# Interface mutations in a minibinder against holo-[acyl-carrier-protein] synthase

Target, bacterial holo-[acyl-carrier-protein] synthase: MSTVLGLGLDVVDLARFARVHARHGARLERRLCGETPLRALSGAARSTHLAGLFAAQEAVLKALGTGWAEGLSPRQVVITHDPSGAPRVALTGAARERAARLGATRIHLSITHDRGVAAAVAILEGEPA

Starting minibinder, 86 residues: METYSQIIDLDDFVVAPWATLTPDGTWEFQLVVIDLSDDDDDDDDGEAVRKRTKKASRFDPDGFAAESEELSREAVAEVKREKRRR

This is the structural model for those sequences.
């Protein structure tokens, strides 16, 4: 019987994130996204998009819970978009191993932007191992 | 679960701490440390997420901000020491 194994919610201040992004540029993008291509965006739209991706990464990490002996990082939570534009989650490295140990078989993700924030919610679903 | 989170810019490091308020009135902090200090593209550069536990008030945003900054600076210092050990 499938059940909720974890739930995470994160909110990122867009103005603060944009300042951090402007200061660090591509180095920050690489640390968060690795080789995954970002959308062809520039300026504030790019920072807002990246903030949404980071909120999603944080939400997934929160959903994986506590007891972090495994070297987790945001880049291990890969956010992509399907042809409909819906966000999808793939896990790598320690994040993948943690999800497997929890029995997770599916991750539900939603991302929204409004009122100066990016917000994301992640739900891990599966059967307890 | 009720959490507080933020993002802190510390020179060549960006830290994203969050704190979960536990039922016994303590805060469990987890800190995502993003090391931007070199060009090495290593996403397993030690433990990027670090855990700390501190006693805190449920409705003290200033306390969260102060603790987050202190813990973030400590986490960055720890990363720097680990890198110096080679």
């Amino acid at each position: 019987m499938s059940t909720v194994l974890g739930l995470g919610l994160d909110v990122v201040d867009l103005a603060r994130f944009a300042r951090v992004h402007a200061r660090h540029g591509a180095r920050l993008e690489r640390r968060l996204c690795g080789e995954t291509p970002l959308r062809a965006l520039s300026g504030a739209a790019r920072s807002t998009h990246l903030a949404g991706l980071f909120a999603a990464q944080e939400a997934v990490l929160k959903a994986l819970g506590t007891g972090w002996a495994e070297g987790l990082s945001p880049r291990q939570v890969v956010i992509t978009h399907d042809p409909s534009g819906a966000p999808r989650v793939a896990l790598t490295g320690a994040a993948r191993e943690r999800a497997a140990r929890l029995g997770a078989t599916r991750i539900h993700l939603s991302i929204t932007h409004d009122r100066g924030v990016a917000a994301a919610v992640a739900i891990l679903e599966g059967e307890p191992a | 679960m009720e959490t507080y989170s933020q993002i802190i810019d510390l020179d060549d490091f960006v830290v994203a701490p969050w704190a979960t308020l536990t039922p016994d009135g303590t805060w469990e902090f987890q800190l995502v440390v993003i090391d931007l200090s070199d060009d090495d593209d290593d996403d397993d550069d030690g433990e990027a997420v670090r855990k700390r536990t501190k006693k805190a008030s449920r409705f003290d945003p200033d306390g969260f901000a102060a603790e987050s900054e202190e813990l973030s600076r400590e986490a960055v210092a720890e990363v720097k020491r680990e890198k110096r050990r080679r």

The target site combined an arginine-rich helical face (R16, R23, H24, R27, R30, R31), nonpolar residues (F17, V20, L28, F54), a charged patch (D10, E58, K62) and a loop around W68. The binder met it with several strands and loops.

Structures and outcomes were computed rather than measured, with each binding change reflecting how a structure prediction model rated the variant's interface. Each variant was built on and compared with the best design so far, the parent. Residues belong to the binder unless assigned to the target.

## The helical face and the binder's strands

The complex bearing L36R and D43T was predicted to be far looser than the parent's. In the parent, loop residue L36 lay against target H24, R27 and R31, while D43 formed a salt bridge with target R75. The variant could not be placed reliably, so repulsion between R36 and the target's arginines is only an inference.

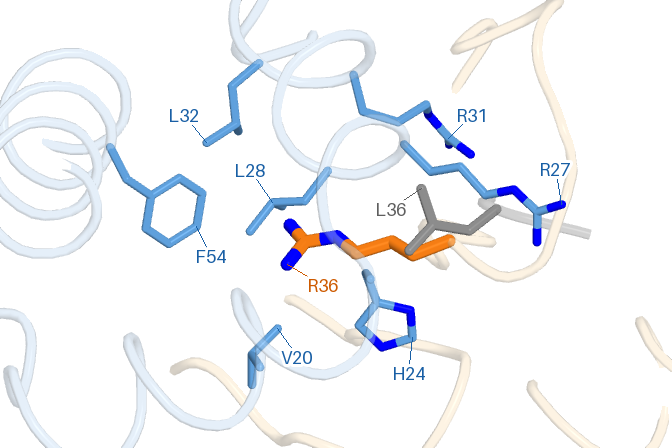
L36R near target H24, R27 and R31, with the old side chain gray, the new one orange and target residues blue. Here and below, any dashes link polar atoms that lie close in one sampled model; only those that persist from model to model count as bonds in the text.

For A16Y with S57T, predicted binding deteriorated. On the third strand, tyrosine kept alanine's contact with target F54, reached target E58 and hydrogen-bonded to target D10. However, salt bridges to target R27 and R31 disappeared, possibly outweighing those gains. Loop position 57 made no lasting contact.

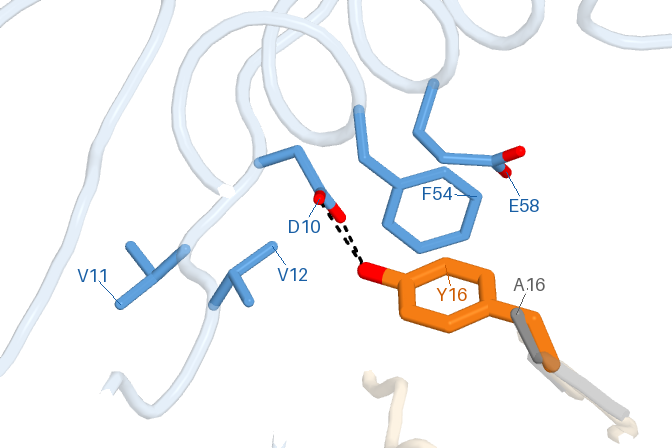
A16Y beside target D10, F54 and E58.

Carrying the loop mutations D11E, L36V, D40E and D43G, the binder was expected to bind much like the parent. V36 rested on target H24, R27 and L28. Several salt bridges vanished, including those from positions 11 and 43, although a new one between E47 and target R75 may have partly compensated.

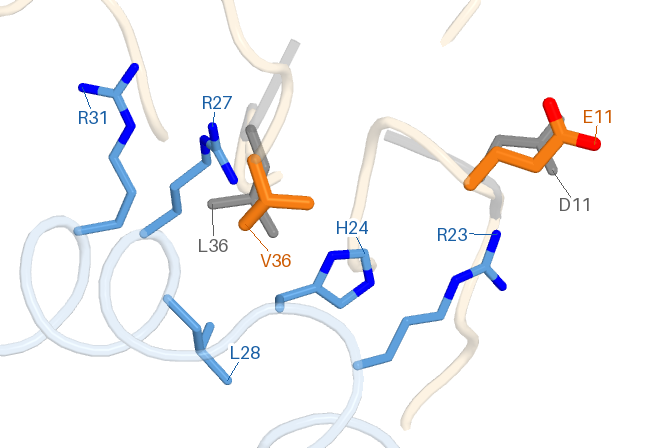
L36V and D11E with target R23, H24, R27 and L28.

The complex bearing the strand mutations W18Q and K51Q was modelled as about as tight as the parent's. Position 18 gave up its packing against target L61 and K62. Position 51, previously almost free, engaged target W68 through E70 and hydrogen-bonded to the backbone of target G71 and L72. The effects may have cancelled.

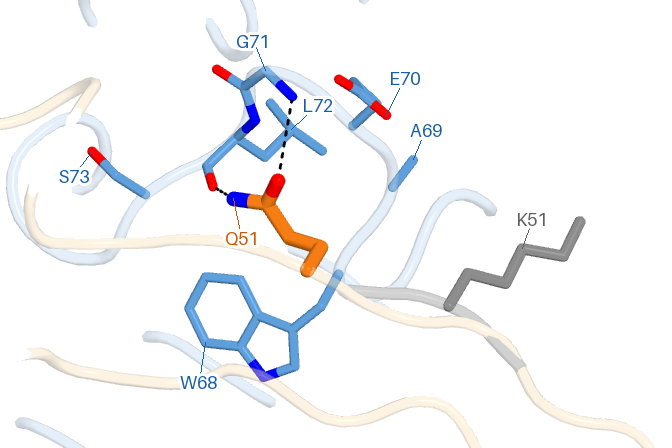
K51Q along target W68 to S73, with the old binder laid onto the new pose.

For A16F with L36M, predicted binding remained essentially unchanged. In a shifted pose, F16 touched target W68 as well as F54, and M36 exchanged target R31 for L28 while keeping its backbone hydrogen bond to target R27. D38 lost its salt bridge to target R31.

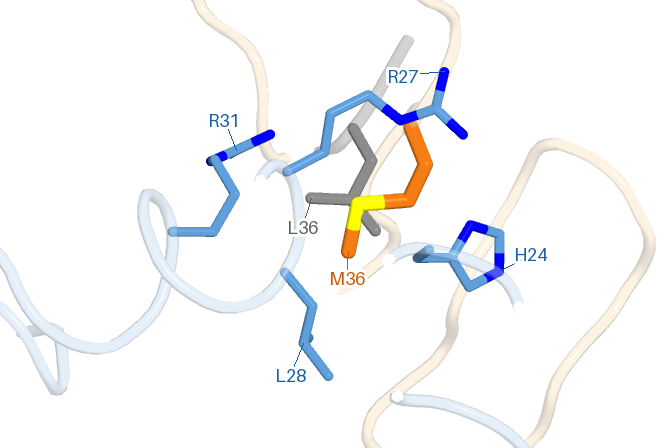
L36M among target H24, R27, L28 and R31.

Carrying D9H and D11E, the design was predicted to be a weaker binder. Both aspartates had paired with target R23, and D9, on the second strand, had also hydrogen-bonded to target H24. Neither replacement kept these bonds, although D12 took up target R23. Since D11E had appeared in a neutral variant, D9H seemed the likelier cause.

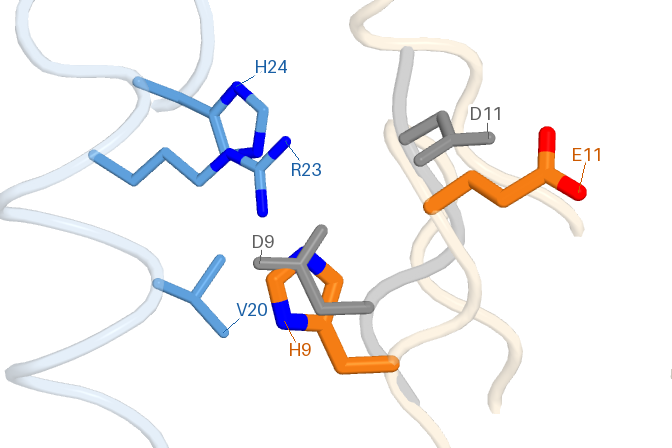
D9H and D11E beside target V20, R23 and H24.

The complex bearing V14Y and A48F was computed to be looser. Tyrosine extended strand position 14 from target V20 to F17 and F54, while I7 lost target F17, suggesting competition for that surface. Loop position 48 also lost its contact with target S73.

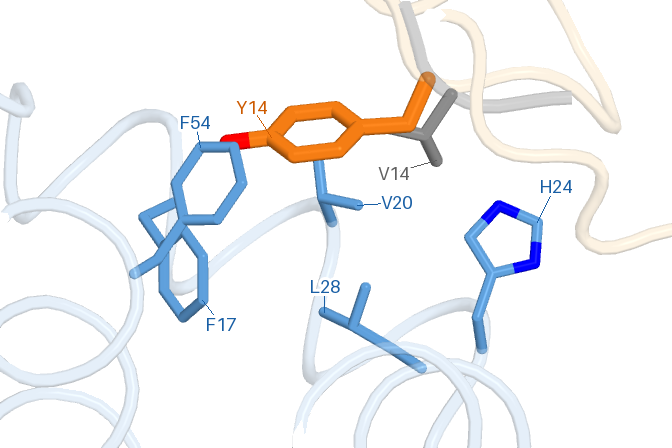
V14Y near target F17, V20 and F54.

## Target F54 and the W68 loop

For A16L with K51W, predicted binding improved, and this variant became the parent. The pose shifted, with L16 reaching beyond target F54 to W68 and P74 and making a backbone hydrogen bond to target W68. Where lysine had only grazed target G67, W51 lay along target E70 through L72 and hydrogen-bonded to the latter's backbone. Both mutations plausibly buried more of this loop.

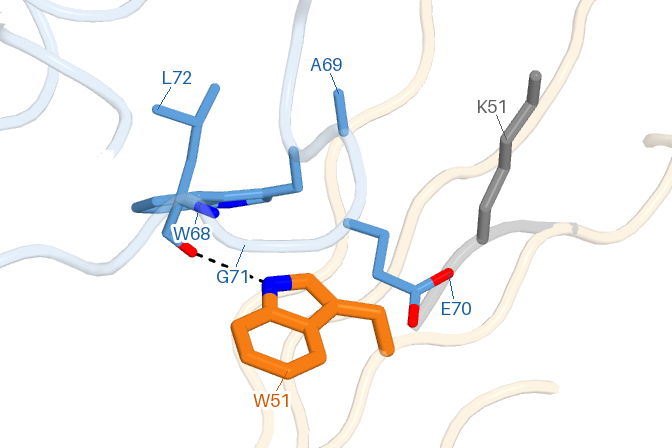
K51W along target W68 to L72, with the old binder laid onto the new pose.

Carrying L16K and V32A, the binder was expected to bind more weakly. K16 formed a salt bridge with target D10 but left target W68 and P74, while shortening V32 on the fourth strand removed another contact with target W68. The charge pair apparently could not replace the nonpolar packing.

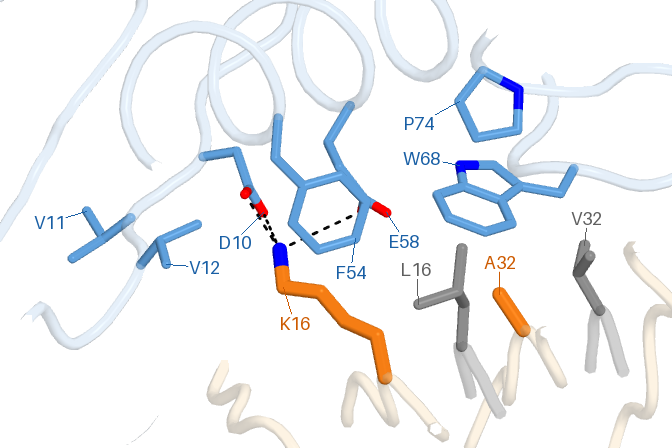
L16K and V32A with target D10, F54, W68 and P74.

## The arginine-rich edge and the charged patch

The complex bearing L36D and D44P was predicted to be looser. D36 hydrogen-bonded to target H24 but lost leucine's contact with target L28. Loop position 44 traded a backbone hydrogen bond to target R31 for packing against target R75. Either loss could have mattered.

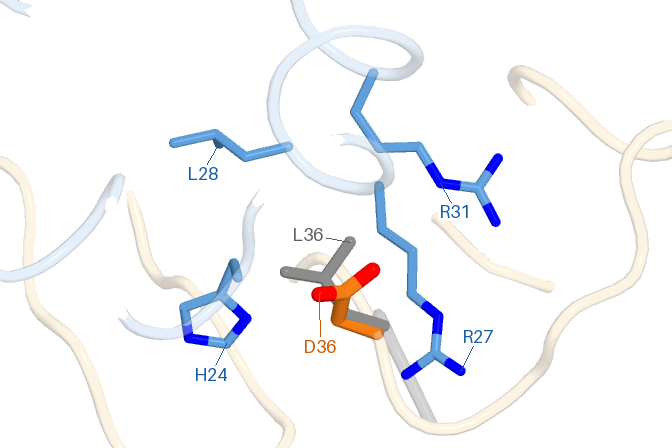
L36D among target H24, R27, L28 and R31.

For D11G with D38V, computed binding improved, and both mutations were carried forward. G11 only brushed target H24, with which D11 had made a backbone hydrogen bond. V38 lightly touched target R30 and R31, where D38 had no stable partner. These contacts did not explain the gain.

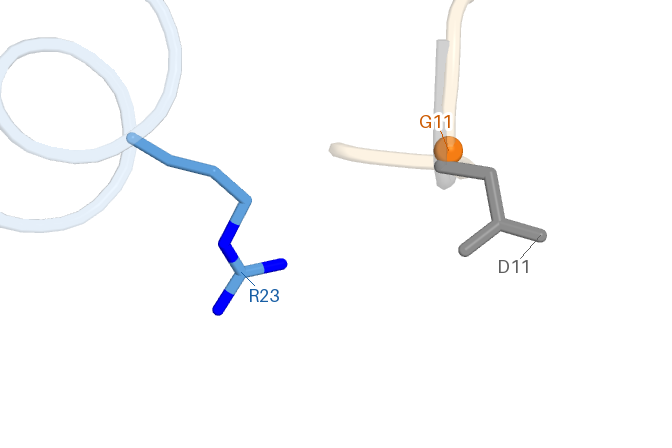
D11G near target R23.

Carrying W18F and L36K, the design was predicted to be a far weaker binder. W18 had hydrogen-bonded to target E58 and contacted target L61, K62, G67 and W68, while L36 had rested on target H24, R27 and R31. No reliable pose emerged. The resemblance to the L36R variant pointed to positive charge at position 36, without clearing W18F.

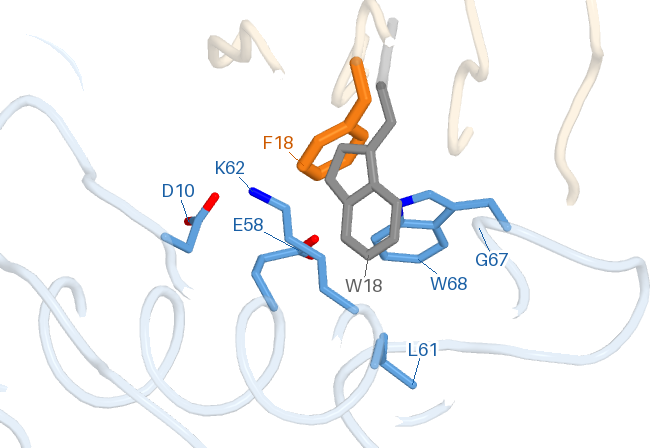
W18F beside target E58, L61, K62 and W68.

The complex bearing L31F and D40P was modelled as about as tight as the parent's. Proline settled against target R27 and R30, where aspartate had made only glancing contact, but L36 lost its packing against target R27. Strand position 31, previously out of contact, merely skimmed target W68.

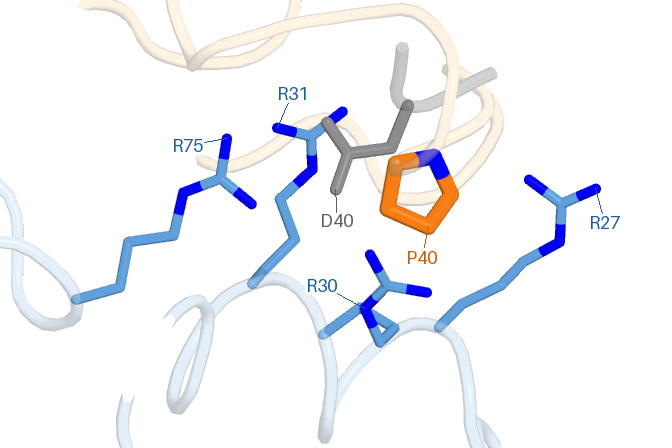
D40P near target R27, R30 and R31.

## The binder's N-terminal segment, helix and acidic loop

For T3S, W18M, D40P and A65E together, predicted binding improved, giving a new parent. S3 preserved the first strand's hydrogen bond to target K62. M18 lost tryptophan's hydrogen bond but still contacted target E58, K62, G67 and W68, and P40 lay against target R27, R30 and R31. On the helix, E65 gave a previously unengaged position a salt bridge to target R16. No single mutation could be credited.

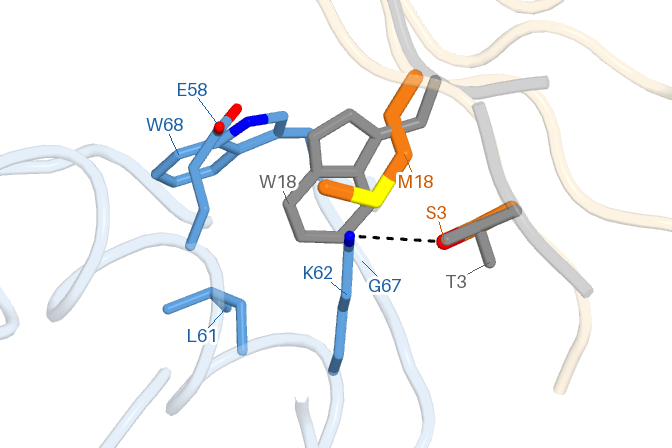
W18M and T3S with target E58, K62, G67 and W68.

Carrying S37A and E65I, the binder was expected to bind about as well as the parent. Loop position 37 lost its backbone hydrogen bond to target R27, and position 65 its salt bridge to target R16, suggesting that neither bond was essential.

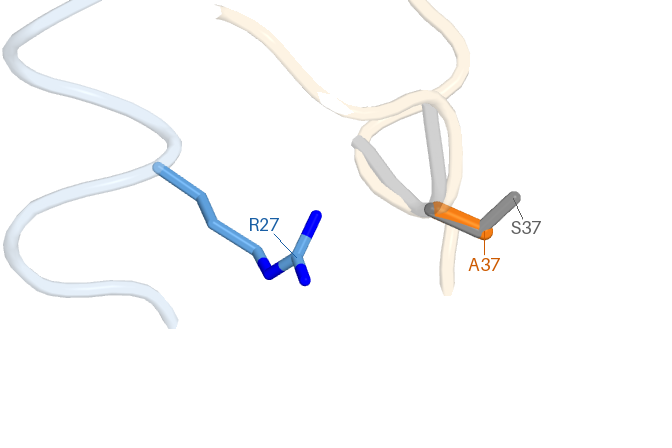
S37A beside target R27.

The complex bearing the loop mutations I7F and D45E was computed to be far looser. I7 had fitted against target R16, F17 and V20, whereas phenylalanine left the first of these and extended to target L28 and F54. E45 kept aspartate's bonds to target S73 and R75 but lost the salt bridge to target R31. Either larger side chain may have disturbed the fit.

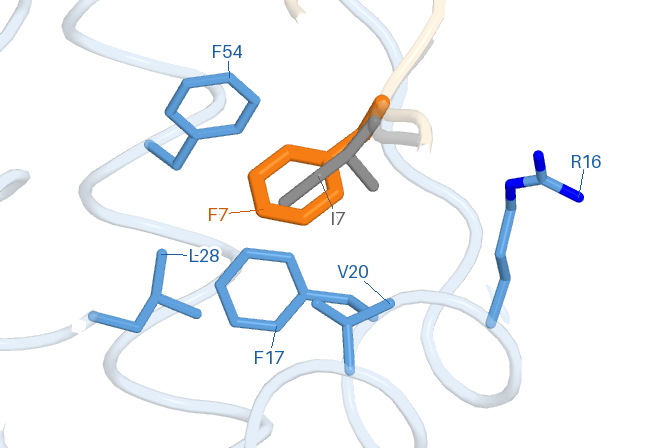
I7F among target R16, F17, V20, L28 and F54.

For S5D with L36K, predicted binding deteriorated sharply, and no dependable pose was obtained. S5, on the first strand, had hydrogen-bonded to target D10 and E58, which would presumably repel aspartate. Lysine again replaced a leucine lying near target R27 and R31, so both mutations may have brought like charges together.

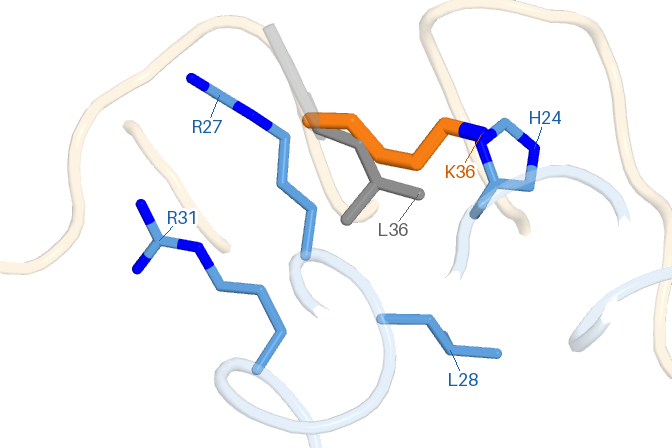
L36K near target H24, R27 and R31, with the variant laid onto the earlier design's pose.

Carrying Q6L and L36M, the design was predicted to be a stronger binder, and both mutations were kept. Loop residue L6 stayed against target R16 without glutamine's hydrogen bond. M36 added packing with target R27 and L28 to leucine's contacts. Because L36M had appeared in a neutral variant with A16F, the gain may have depended on Q6L or the changed surroundings.

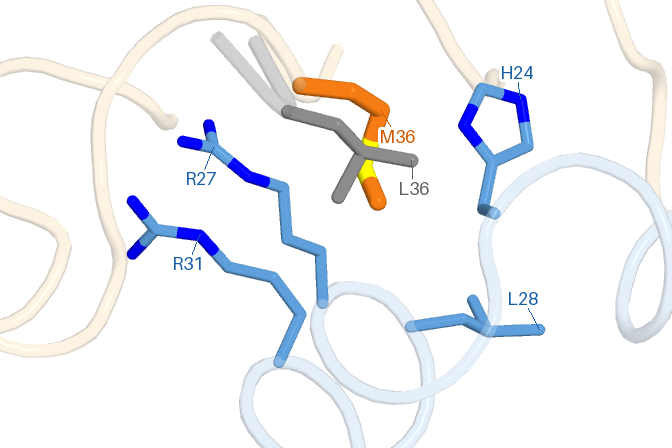
L36M with target H24, R27, L28 and R31.

## The whole interface

This last variant was the best overall and was predicted to bind far better than the start. It carried T3S, Q6L, D11G, A16L, W18M, L36M, D38V, D40P, K51W and A65E.

Final sequence: MESYSLIIDLGDFVVLPMATLTPDGTWEFQLVVIDMSVDPDDDDDGEAVRWRTKKASRFDPDGFEAESEELSREAVAEVKREKRRR

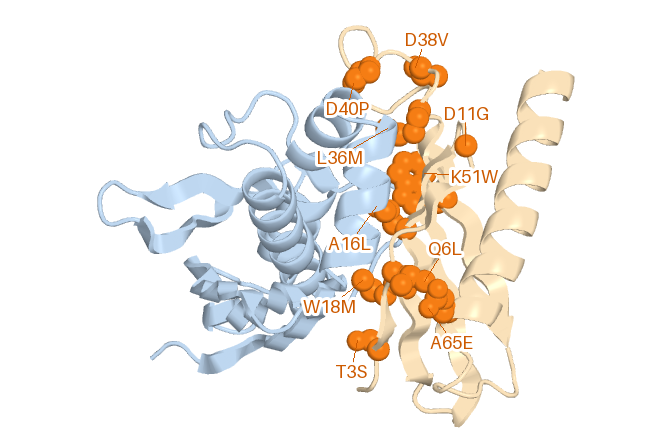
The final complex, with the target pale blue, the binder pale orange and side chains that differ from the start as orange spheres.

Although no mutation was tested alone, the predictions favored nonpolar coverage of target F54 and the W68 loop, through leucine at 16, valine at 32, tryptophan at 51 and methionine at the more tolerant position 18. Along the helical face they favored isoleucine at 7 and an uncharged, nonpolar residue such as methionine at 36, which can lie against the hydrocarbon stems of arginines. Short polar residues completed the interface: S5 at target D10 and E58, D9 at target R23 and H24, and D45 at target R31 and R75.

The predictions most consistently disfavored variants with positive charge at 36. More tentatively, they argued against aspartate at 5 or 36, lysine or tyrosine at 16, aromatic bulk at 7 or 14, and replacing the aspartates at 9 and 45.